Scientist: Which surface of the target does this antibody Fv cover?

Colleague: The end of a helix, nearby strands and loops, and the C-terminal stretch of a sequence from a Nitrogeniibacter sugar metabolism transcriptional regulator. All structures and outcomes here are computed, not measured.

Scientist: The target is: MLLNRLRDTLKQRERASVQELSLALGMTPDALRAMLDTLERKGRVHKLPAQTNCGDCCKCNPDTLDVYAWSAPR

The starting binder is: VH: EVQLVQSGAEVKKPGESLKISCKGSGYDFSIYSIGWVRQMPGKGLEWMGIINLYYSDIRYSPSFQGQVTISADKSISTAYLQWSSLKASDTAMYYCARTRLNTYILAFWGQGTLVTVSS VL: DIVMTQSPDSLAVSLGERATINCKSSQSLYDEDWGSNLLAWYQQKPGQPPKLLIYWASTRASGVPDRFSGSGSGTDFTLTISSLQAEDVAVYYCQQTLEAPLTFGQGTKVEIK

Predicted complex (target, then binder):
């Protein structure tokens, strides 16, 4: 159920930050990060490279700026 | 806005080399894939191959393996398709296309590069 | 290699009528990780590059009119134009997006009757 919602969100958006996923799914960042860590170990998601300068965005919690994508098929 | 701009039309003779380009803008070039598609005059679309810029992985259709080289230069957001020795049968329109992230779906297409090879 | 076969090769339809294009793959295009059938449809108007219409068998790409719809699953897929417009004169291609080589169907030419 929640796994399918995460998958569908990332499929549709291509990528999303932990903050964006937290808002979209109604999960706390900590709960969401735990799920993402599990999915990453299973090869279902991966973290995208850090963007360069974050300007005003660098005032945010750095961990909520981590951006994830659903892993490519094959 | 995502844009792919291809190099201009080419008129070449058999045996000559050629490298055509596809420059991406409006997105992070380094995490997407760029596919190449051939369309011979009056014919359908043929998938030639794809370069995944994130993994630096290149895959070719068996029909094009060893016939062309796909490459990219991330520093200038440009993908390339090249021949070491053109044949008349290489006369075609060549398209580059960027995928949706982590898919093989060709979501954004360049305008095409017409390559004419004749003596 | 997954073979993609379209039918018909060409199709003439009166303005405002329904156009139906079929695409068949030599093996199932369903992917459990994506939860989708990995099939795309493209439109190519004369003198223009191809344009993505549909992906994952039934998801309409941004900016594509509602009269275009995709359906089907497994090995059998359909593109439907519910009310053909003059600007829909084009060649339509299906493509499997499951695994390399990412093969296209041979194309279906749609004309006004």
């Amino acid at each position: 159920m929640l796994l399918n919602r995460l998958r569908d969100t990332l499929k549709q958006r291509e990528r999303a930050s932990v903050q964006e996923l937290s808002l979209a799914l109604g999960m706390t960042p900590d709960a969401l990060r735990a799920m993402l860590d599990t999915l990453e170990r299973k090869g279902r998601v991966h973290k995208l490279p850090a963007q360069t300068n974050c300007g005003d965005c660098c005032k945010c919690n750095p961990d909520t700026l981590d951006v994830y994508a659903w892993s490519a098929p094959r | 806005e995502v844009q792919l701009v291809q190099s201009g039309a080419e008129v070449k003779k058999p045996g000559e080399s050629l490298k055509i380009s596809c420059k991406g803008s409006g997105y992070d070039f380094s995490i997407y894939s760029i596919g190449w598609v051939r369309q011979m005059p009056g014919k359908g679309l043929e998938w030639m191959g794809i370069i995944n810029l994130y993994y630096s992985d290149i895959r070719y259709s068996p029909s094009f393996q060893g016939q062309v080289t796909i490459s990219a230069d991330k520093s200038i957001s440009t993908a390339y398709l090249q021949w070491s020795s053109l044949k008349a049968s290489d006369t075609a329109m060549y398209y580059c296309a960027r995928t949706r992230l982590n898919t093989y779906i060709l979501a954004f297409w360049g305008q095409g590069t017409l390559v004419t090879v004749s003596s | 290699d997954i073979v993609m076969t379209q039918s018909p090769d060409s199709l003439a339809v009166s303005l405002g009528e329904r156009a139906t294009i079929n695409c068949k793959s030599s093996q199932s295009l369903y992917d459990e990780d994506w939860g989708s059938n990995l099939l795309a449809w493209y439109q190519q108007k004369p003198g223009q590059p191809p344009k993505l219409l549909i992906y994952w068998a039934s998801t309409r790409a941004s900016g594509v009119p509602d009269r275009f719809s995709g359906s089907g699953s497994g090995t059998d897929f359909t593109l439907t134009i519910s009310s053909l417009q003059a600007e829909d004169v084009a060649v339509y291609y299906c493509q499997q997006t499951l695994e390399a080589p990412l093969t296209f169907g041979q194309g279906t030419k749609v004309e006004i009757k």

HC and LC mark the binder's heavy and light chains; unprefixed residues are the target's. Numbering runs sequentially along each chain.

Round one makes HC Y54W and HC R100A. The tyrosine rests on P49; the arginine touches E14 and hydrogen-bonds to the K11 and Q12 backbone. Is this variant worth pursuing for binding?

Colleague: No, it is predicted to bind worse, so the start remains our reference, the best design so far. No reliable pose emerges to explain why.

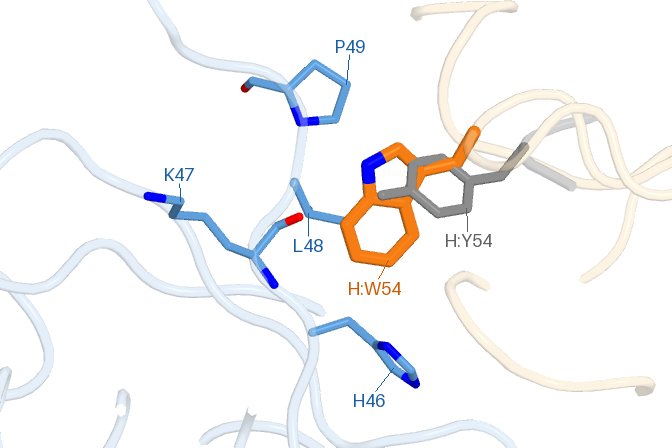
HC Y54W near H46 and P49, with the old side chain gray, the new orange and target residues blue. Throughout, dashed lines are the polar contacts of just the one model drawn; some don't hold up in repeat predictions, and the text doesn't count them.

Scientist: Round two tries HC R100T at that same arginine, plus HC Y55F, where the tyrosine grazes H46. Should I expect a boost?

Colleague: No, expect about the same binding; the reference stays. Threonine loses the backbone bonds, while phenylalanine settles against H46, and HC I31 and HC L101 reach L48. The added packing may offset the loss.

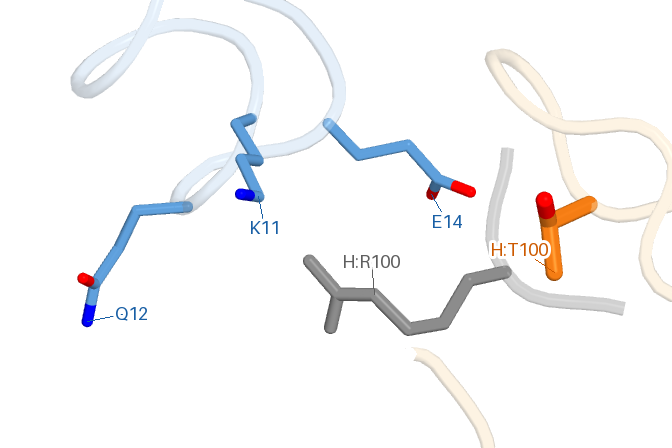
HC R100T beside K11, Q12 and E14.

Scientist: Round three makes LC W34M and LC L98F. The tryptophan lies against K11, W70 and P73, the leucine against R74. Does this bind better or worse than the reference?

Colleague: Better, by prediction, and it becomes the reference. Methionine keeps the packing and backbone bond with K11 but releases W70 and P73. Phenylalanine and HC Y104 both lie against R74, which loses its salt bridge to LC E99. Aromatic rings may suit arginine's flat charged group, though either edit could be responsible.

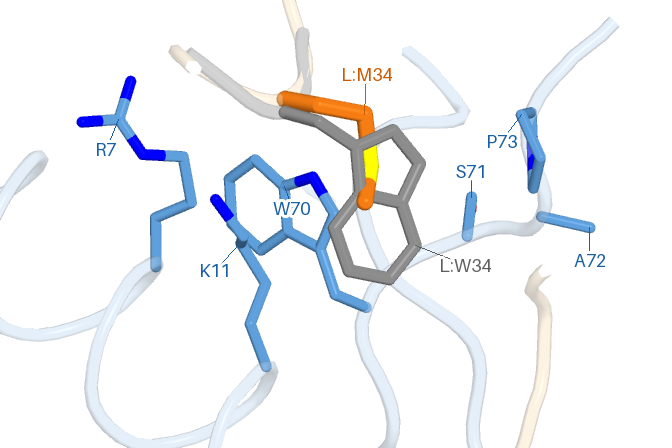
LC W34M near K11, W70 and P73.

Scientist: Round four makes HC R100Q and HC N102W. The arginine bonds to the K11 and Q12 backbone; the asparagine bonds to W70's backbone and touches S71 and A72. Is binding lower or higher afterward?

Colleague: Far lower in the prediction, so neither is kept. There is no trustworthy pose, but tryptophan may be too bulky to replace a small backbone-binding amide.

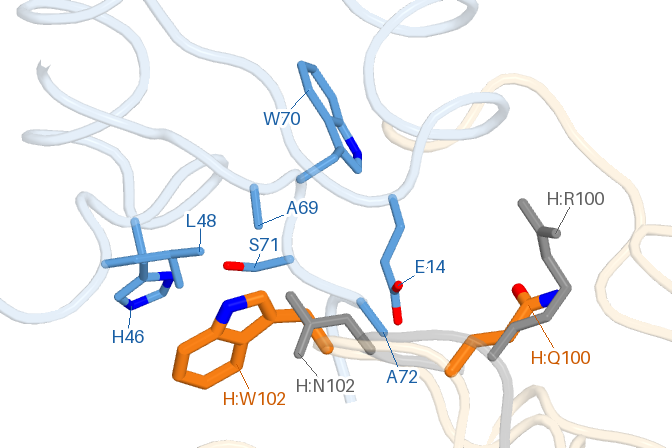
HC N102W and HC R100Q with E14, H46 and W70.

Scientist: Round five makes HC Y54L and LC G35A. The tyrosine contacts H46 and P49; the glycine skims R7 and K11. Does affinity go up or down?

Colleague: Up, as modelled, and both join the reference. Leucine keeps P49, alanine meets R7, and LC D33 regains a backbone bond to W70. Leucine seems sufficient to cover the proline, and alanine's methyl may fill a small gap.

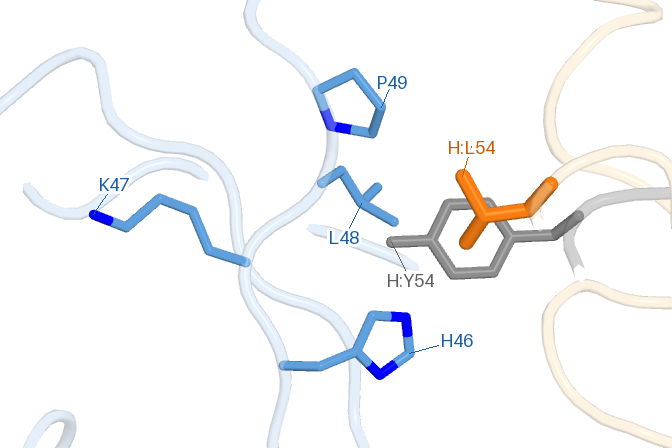
HC Y54L beside H46 and P49.

Scientist: Round six makes HC Y104F and HC A107L. The tyrosine lies against R74 and bonds to its backbone; the alanine has no lasting contact. Is this worth pursuing?

Colleague: No, predicted binding is worse, and the reference holds. Phenylalanine covers P73 and R74 but lacks the hydroxyl for that bond. Leucine stays off the target. E14 gains a salt bridge to HC R100 but loses hydrogen bonds to HC Y32 and HC L101, so the cost may be spread out.

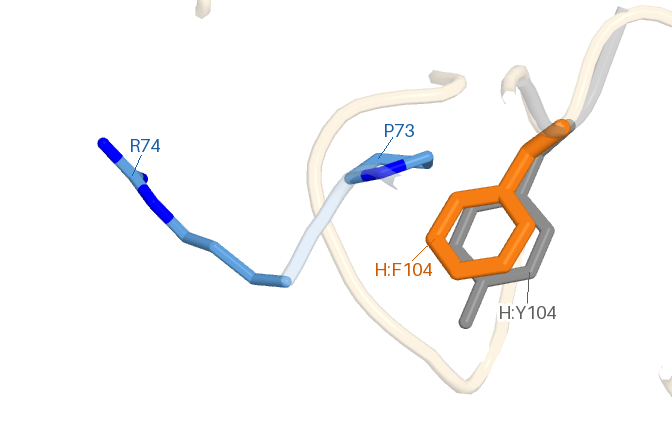
HC Y104F beside P73 and R74.

Scientist: Round seven makes HC L101F and LC D33E. The leucine touches E14 and R15, its backbone bonding to E14. The aspartate forms a salt bridge with R44, its backbone bonding to W70. Should I expect stronger binding?

Colleague: Yes, a boost is predicted, and both are carried forward. Phenylalanine loses the E14 bond but extends to L48. Glutamate keeps both links and adds packing against R44, while HC R100 gains the E14 salt bridge. Both larger side chains plausibly bury more surface.

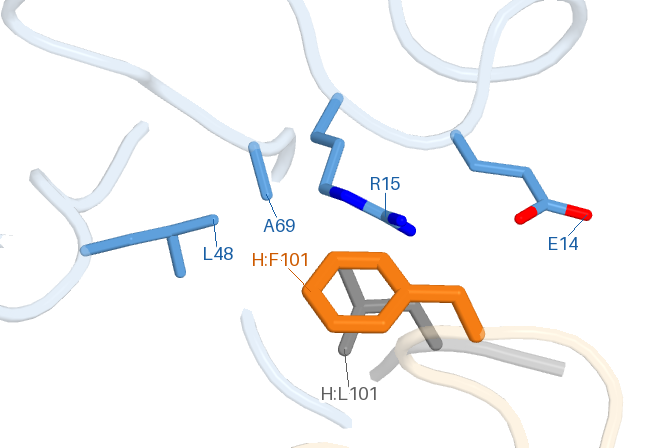
HC L101F among E14, R15 and L48.

Scientist: Round eight makes HC Y55R, HC A107L and LC E33N. The tyrosine grazes H46, the alanine touches nothing steadily, and the glutamate holds R44 and W70. If I order it, does it bind better or worse?

Colleague: Better; computed binding improves, and all three enter the reference. Asparagine trades the salt bridge for hydrogen bonds to R44, its backbone and S71, while still holding W70. Arginine only brushes A72, and leucine remains out of contact. An amide that both donates and accepts may suit this patch, although that edit is not isolated.

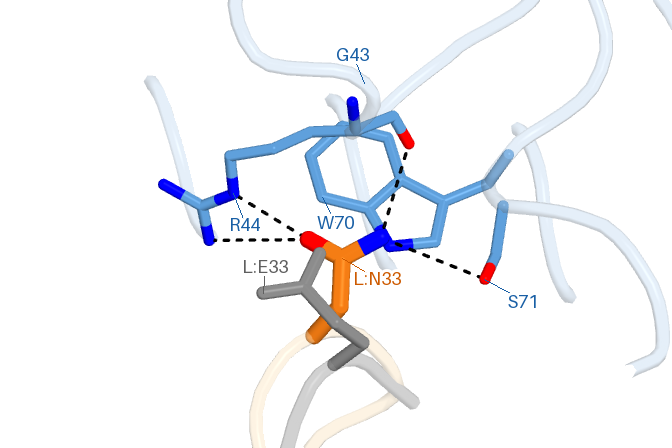
LC E33N among R44, W70 and S71.

Scientist: Round nine makes HC R59I and HC R100H. The first arginine bonds to R74's backbone; the second spans the K11 and Q12 backbone and E14. Is binding lower or higher?

Colleague: Much lower, the prediction says, so both are dropped. Isoleucine loses R74, and histidine hardly reaches E14. Arginine's length and charge probably matter, though round two suggests that losing HC R100 can be offset.

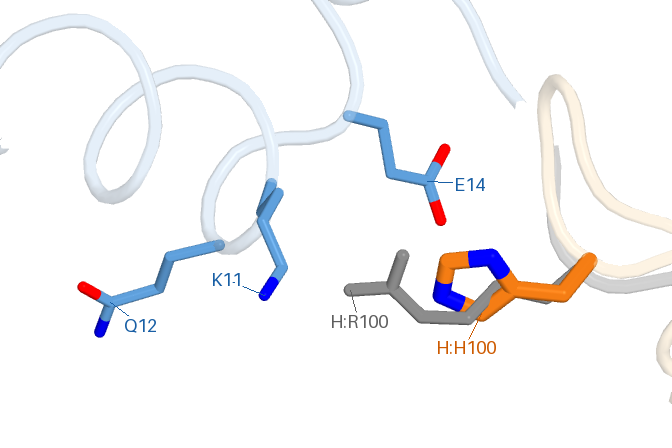
HC R100H near K11, Q12 and E14.

Scientist: Round ten makes HC F101L and LC F98L. The first ring covers E14, R15 and L48, the second R74. Does that push affinity up or down?

Colleague: Sharply down in the model; the reference is unchanged. The leucines keep E14, R15 and R74, but the L48 contact goes, as do HC N102 and LC N33 bonds to S71. The rings may help seat neighboring polar groups.

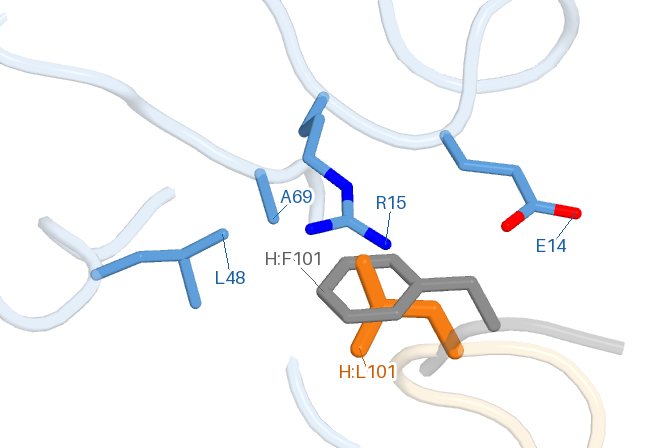
HC F101L beside E14, R15 and L48.

Scientist: Round eleven makes HC L54Y, LC M34W and LC F98L. The leucine touches P49, the methionine K11 and S71, and the phenylalanine R74. Is it worth pursuing?

Colleague: No, it is expected to bind worse and is set aside. P49, K11 and R74 stay covered, but tryptophan swaps S71 for W70, and LC N33 loses some of its hold on R44. The bulky ring may disturb its neighbor.

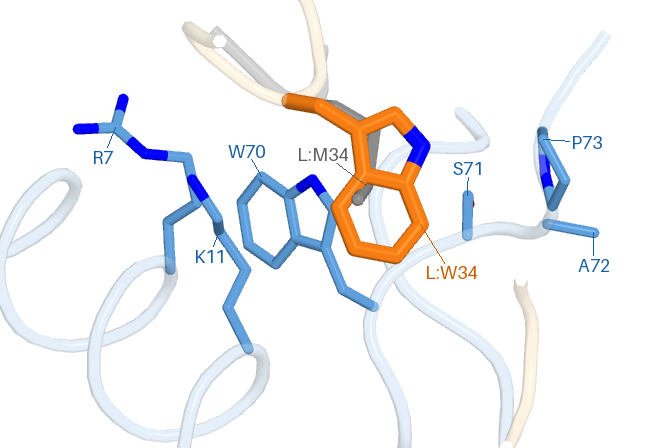
LC M34W near K11, W70 and S71.

Scientist: Round twelve makes HC N102Y and LC D31N. The asparagine bonds to the W70 and S71 backbone; the aspartate pairs with R74's charge. Should I expect a boost?

Colleague: No, expect a large decline; we keep the reference. Tyrosine bonds to H46 and spreads over A69 through A72, yet forfeits the backbone bonds. The new LC asparagine loses the salt bridge and merely skims P73. Broader packing apparently cannot replace those polar links.

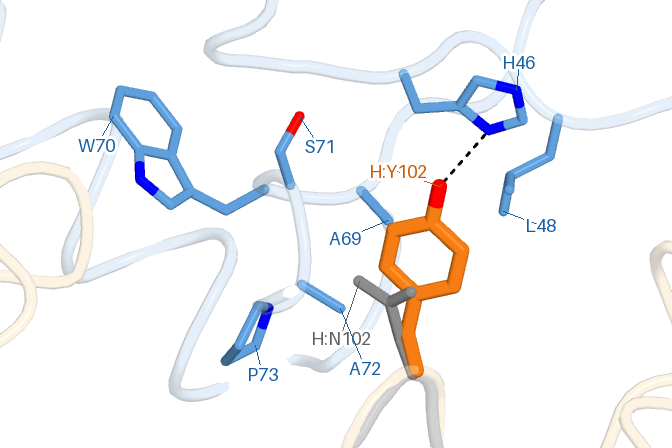
HC N102Y among H46, W70 and S71.

Scientist: Round thirteen makes HC L54V and LC N33D. The leucine rests on P49; the asparagine links R44, W70 and S71. Is that better or worse than the reference?

Colleague: Worse; predicted binding drops, and neither stays. Valine loses P49, probably being too short. Aspartate forms a salt bridge with R44 and keeps bonds to W70 and S71, but loses packing and the bond to R44's backbone, which may need the amide as donor.

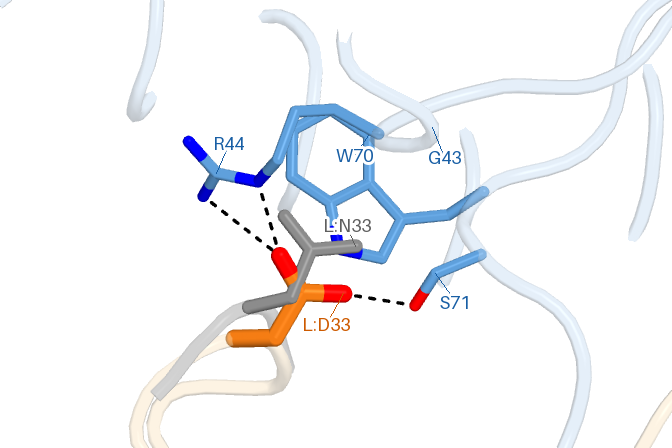
LC N33D beside R44, W70 and S71.

Scientist: Round fourteen makes HC I31D and HC N102K. The isoleucine brushes R15; the asparagine holds the W70 and S71 backbone. Is binding lower or higher?

Colleague: Far lower, as computed, so the reference stands. Without a dependable pose the cause is uncertain, but a long, charged lysine may fit poorly where asparagine sits.

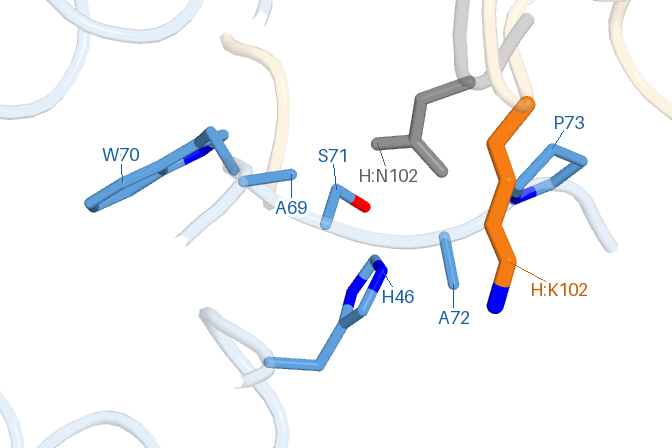
HC N102K, overlaid on the reference's pose, near W70, S71 and A72.

Scientist: Round fifteen makes HC F101Y and HC Y104I. The phenylalanine covers E14, R15 and L48, the tyrosine P73 and R74. In your view, does affinity move up or down?

Colleague: Steeply down in the prediction, and neither is adopted. The new tyrosine bonds to H46 and reaches A69 but leaves R15, while isoleucine scarcely meets R74. HC R59 also lets go of R74, suggesting a loosened grip on that end.

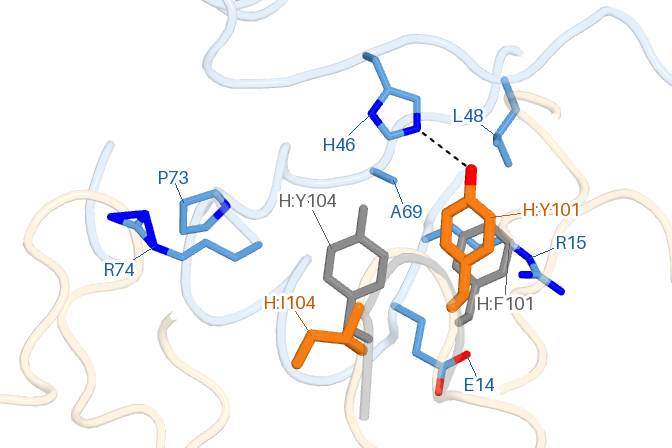
HC F101Y and HC Y104I with R15, H46, P73 and R74.

Scientist: Which design comes out best?

Colleague: Round eight's, predicted to bind far better than the start, with a confidently modelled interface. It carries HC Y54L, HC Y55R, HC L101F, HC A107L, LC D33N, LC W34M, LC G35A and LC L98F.

Its sequence is: VH: EVQLVQSGAEVKKPGESLKISCKGSGYDFSIYSIGWVRQMPGKGLEWMGIINLLRSDIRYSPSFQGQVTISADKSISTAYLQWSSLKASDTAMYYCARTRFNTYILLFWGQGTLVTVSS VL: DIVMTQSPDSLAVSLGERATINCKSSQSLYDENMASNLLAWYQQKPGQPPKLLIYWASTRASGVPDRFSGSGSGTDFTLTISSLQAEDVAVYYCQQTFEAPLTFGQGTKVEIK

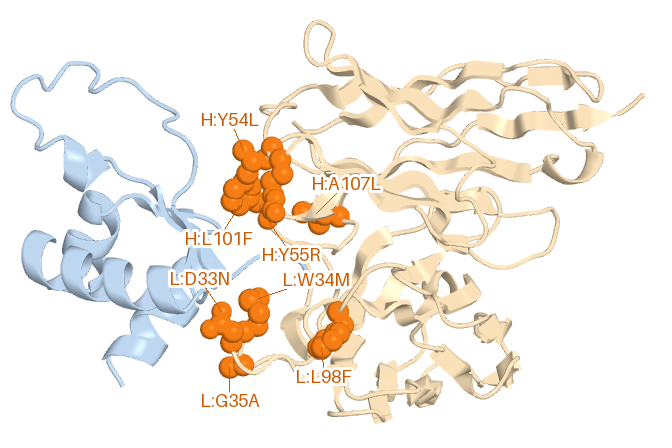
The final complex, with the target pale blue, the binder pale orange and side chains changed from the start as orange spheres.

Scientist: So what does this target want from a binder?

Colleague: The edits come in groups, so individual preferences are inferred. The predictions favor hydrogen bonds to exposed target backbone: small amides at HC 102 and LC 33 around W70, S71 and R44, and long arginines at HC 100 for K11 and Q12 and at HC 59 for R74.

Around those, they favor fitted nonpolar groups: HC F101 across E14, R15 and L48, HC L54 on P49, and LC M34 and LC A35 against the helix. R74 seems best surrounded by the rings of HC Y104 and LC F98 and the negative charge of LC D31. They disfavor enlarging HC 102, shrinking those aromatic side chains, and giving up backbone bonds merely to add bulk.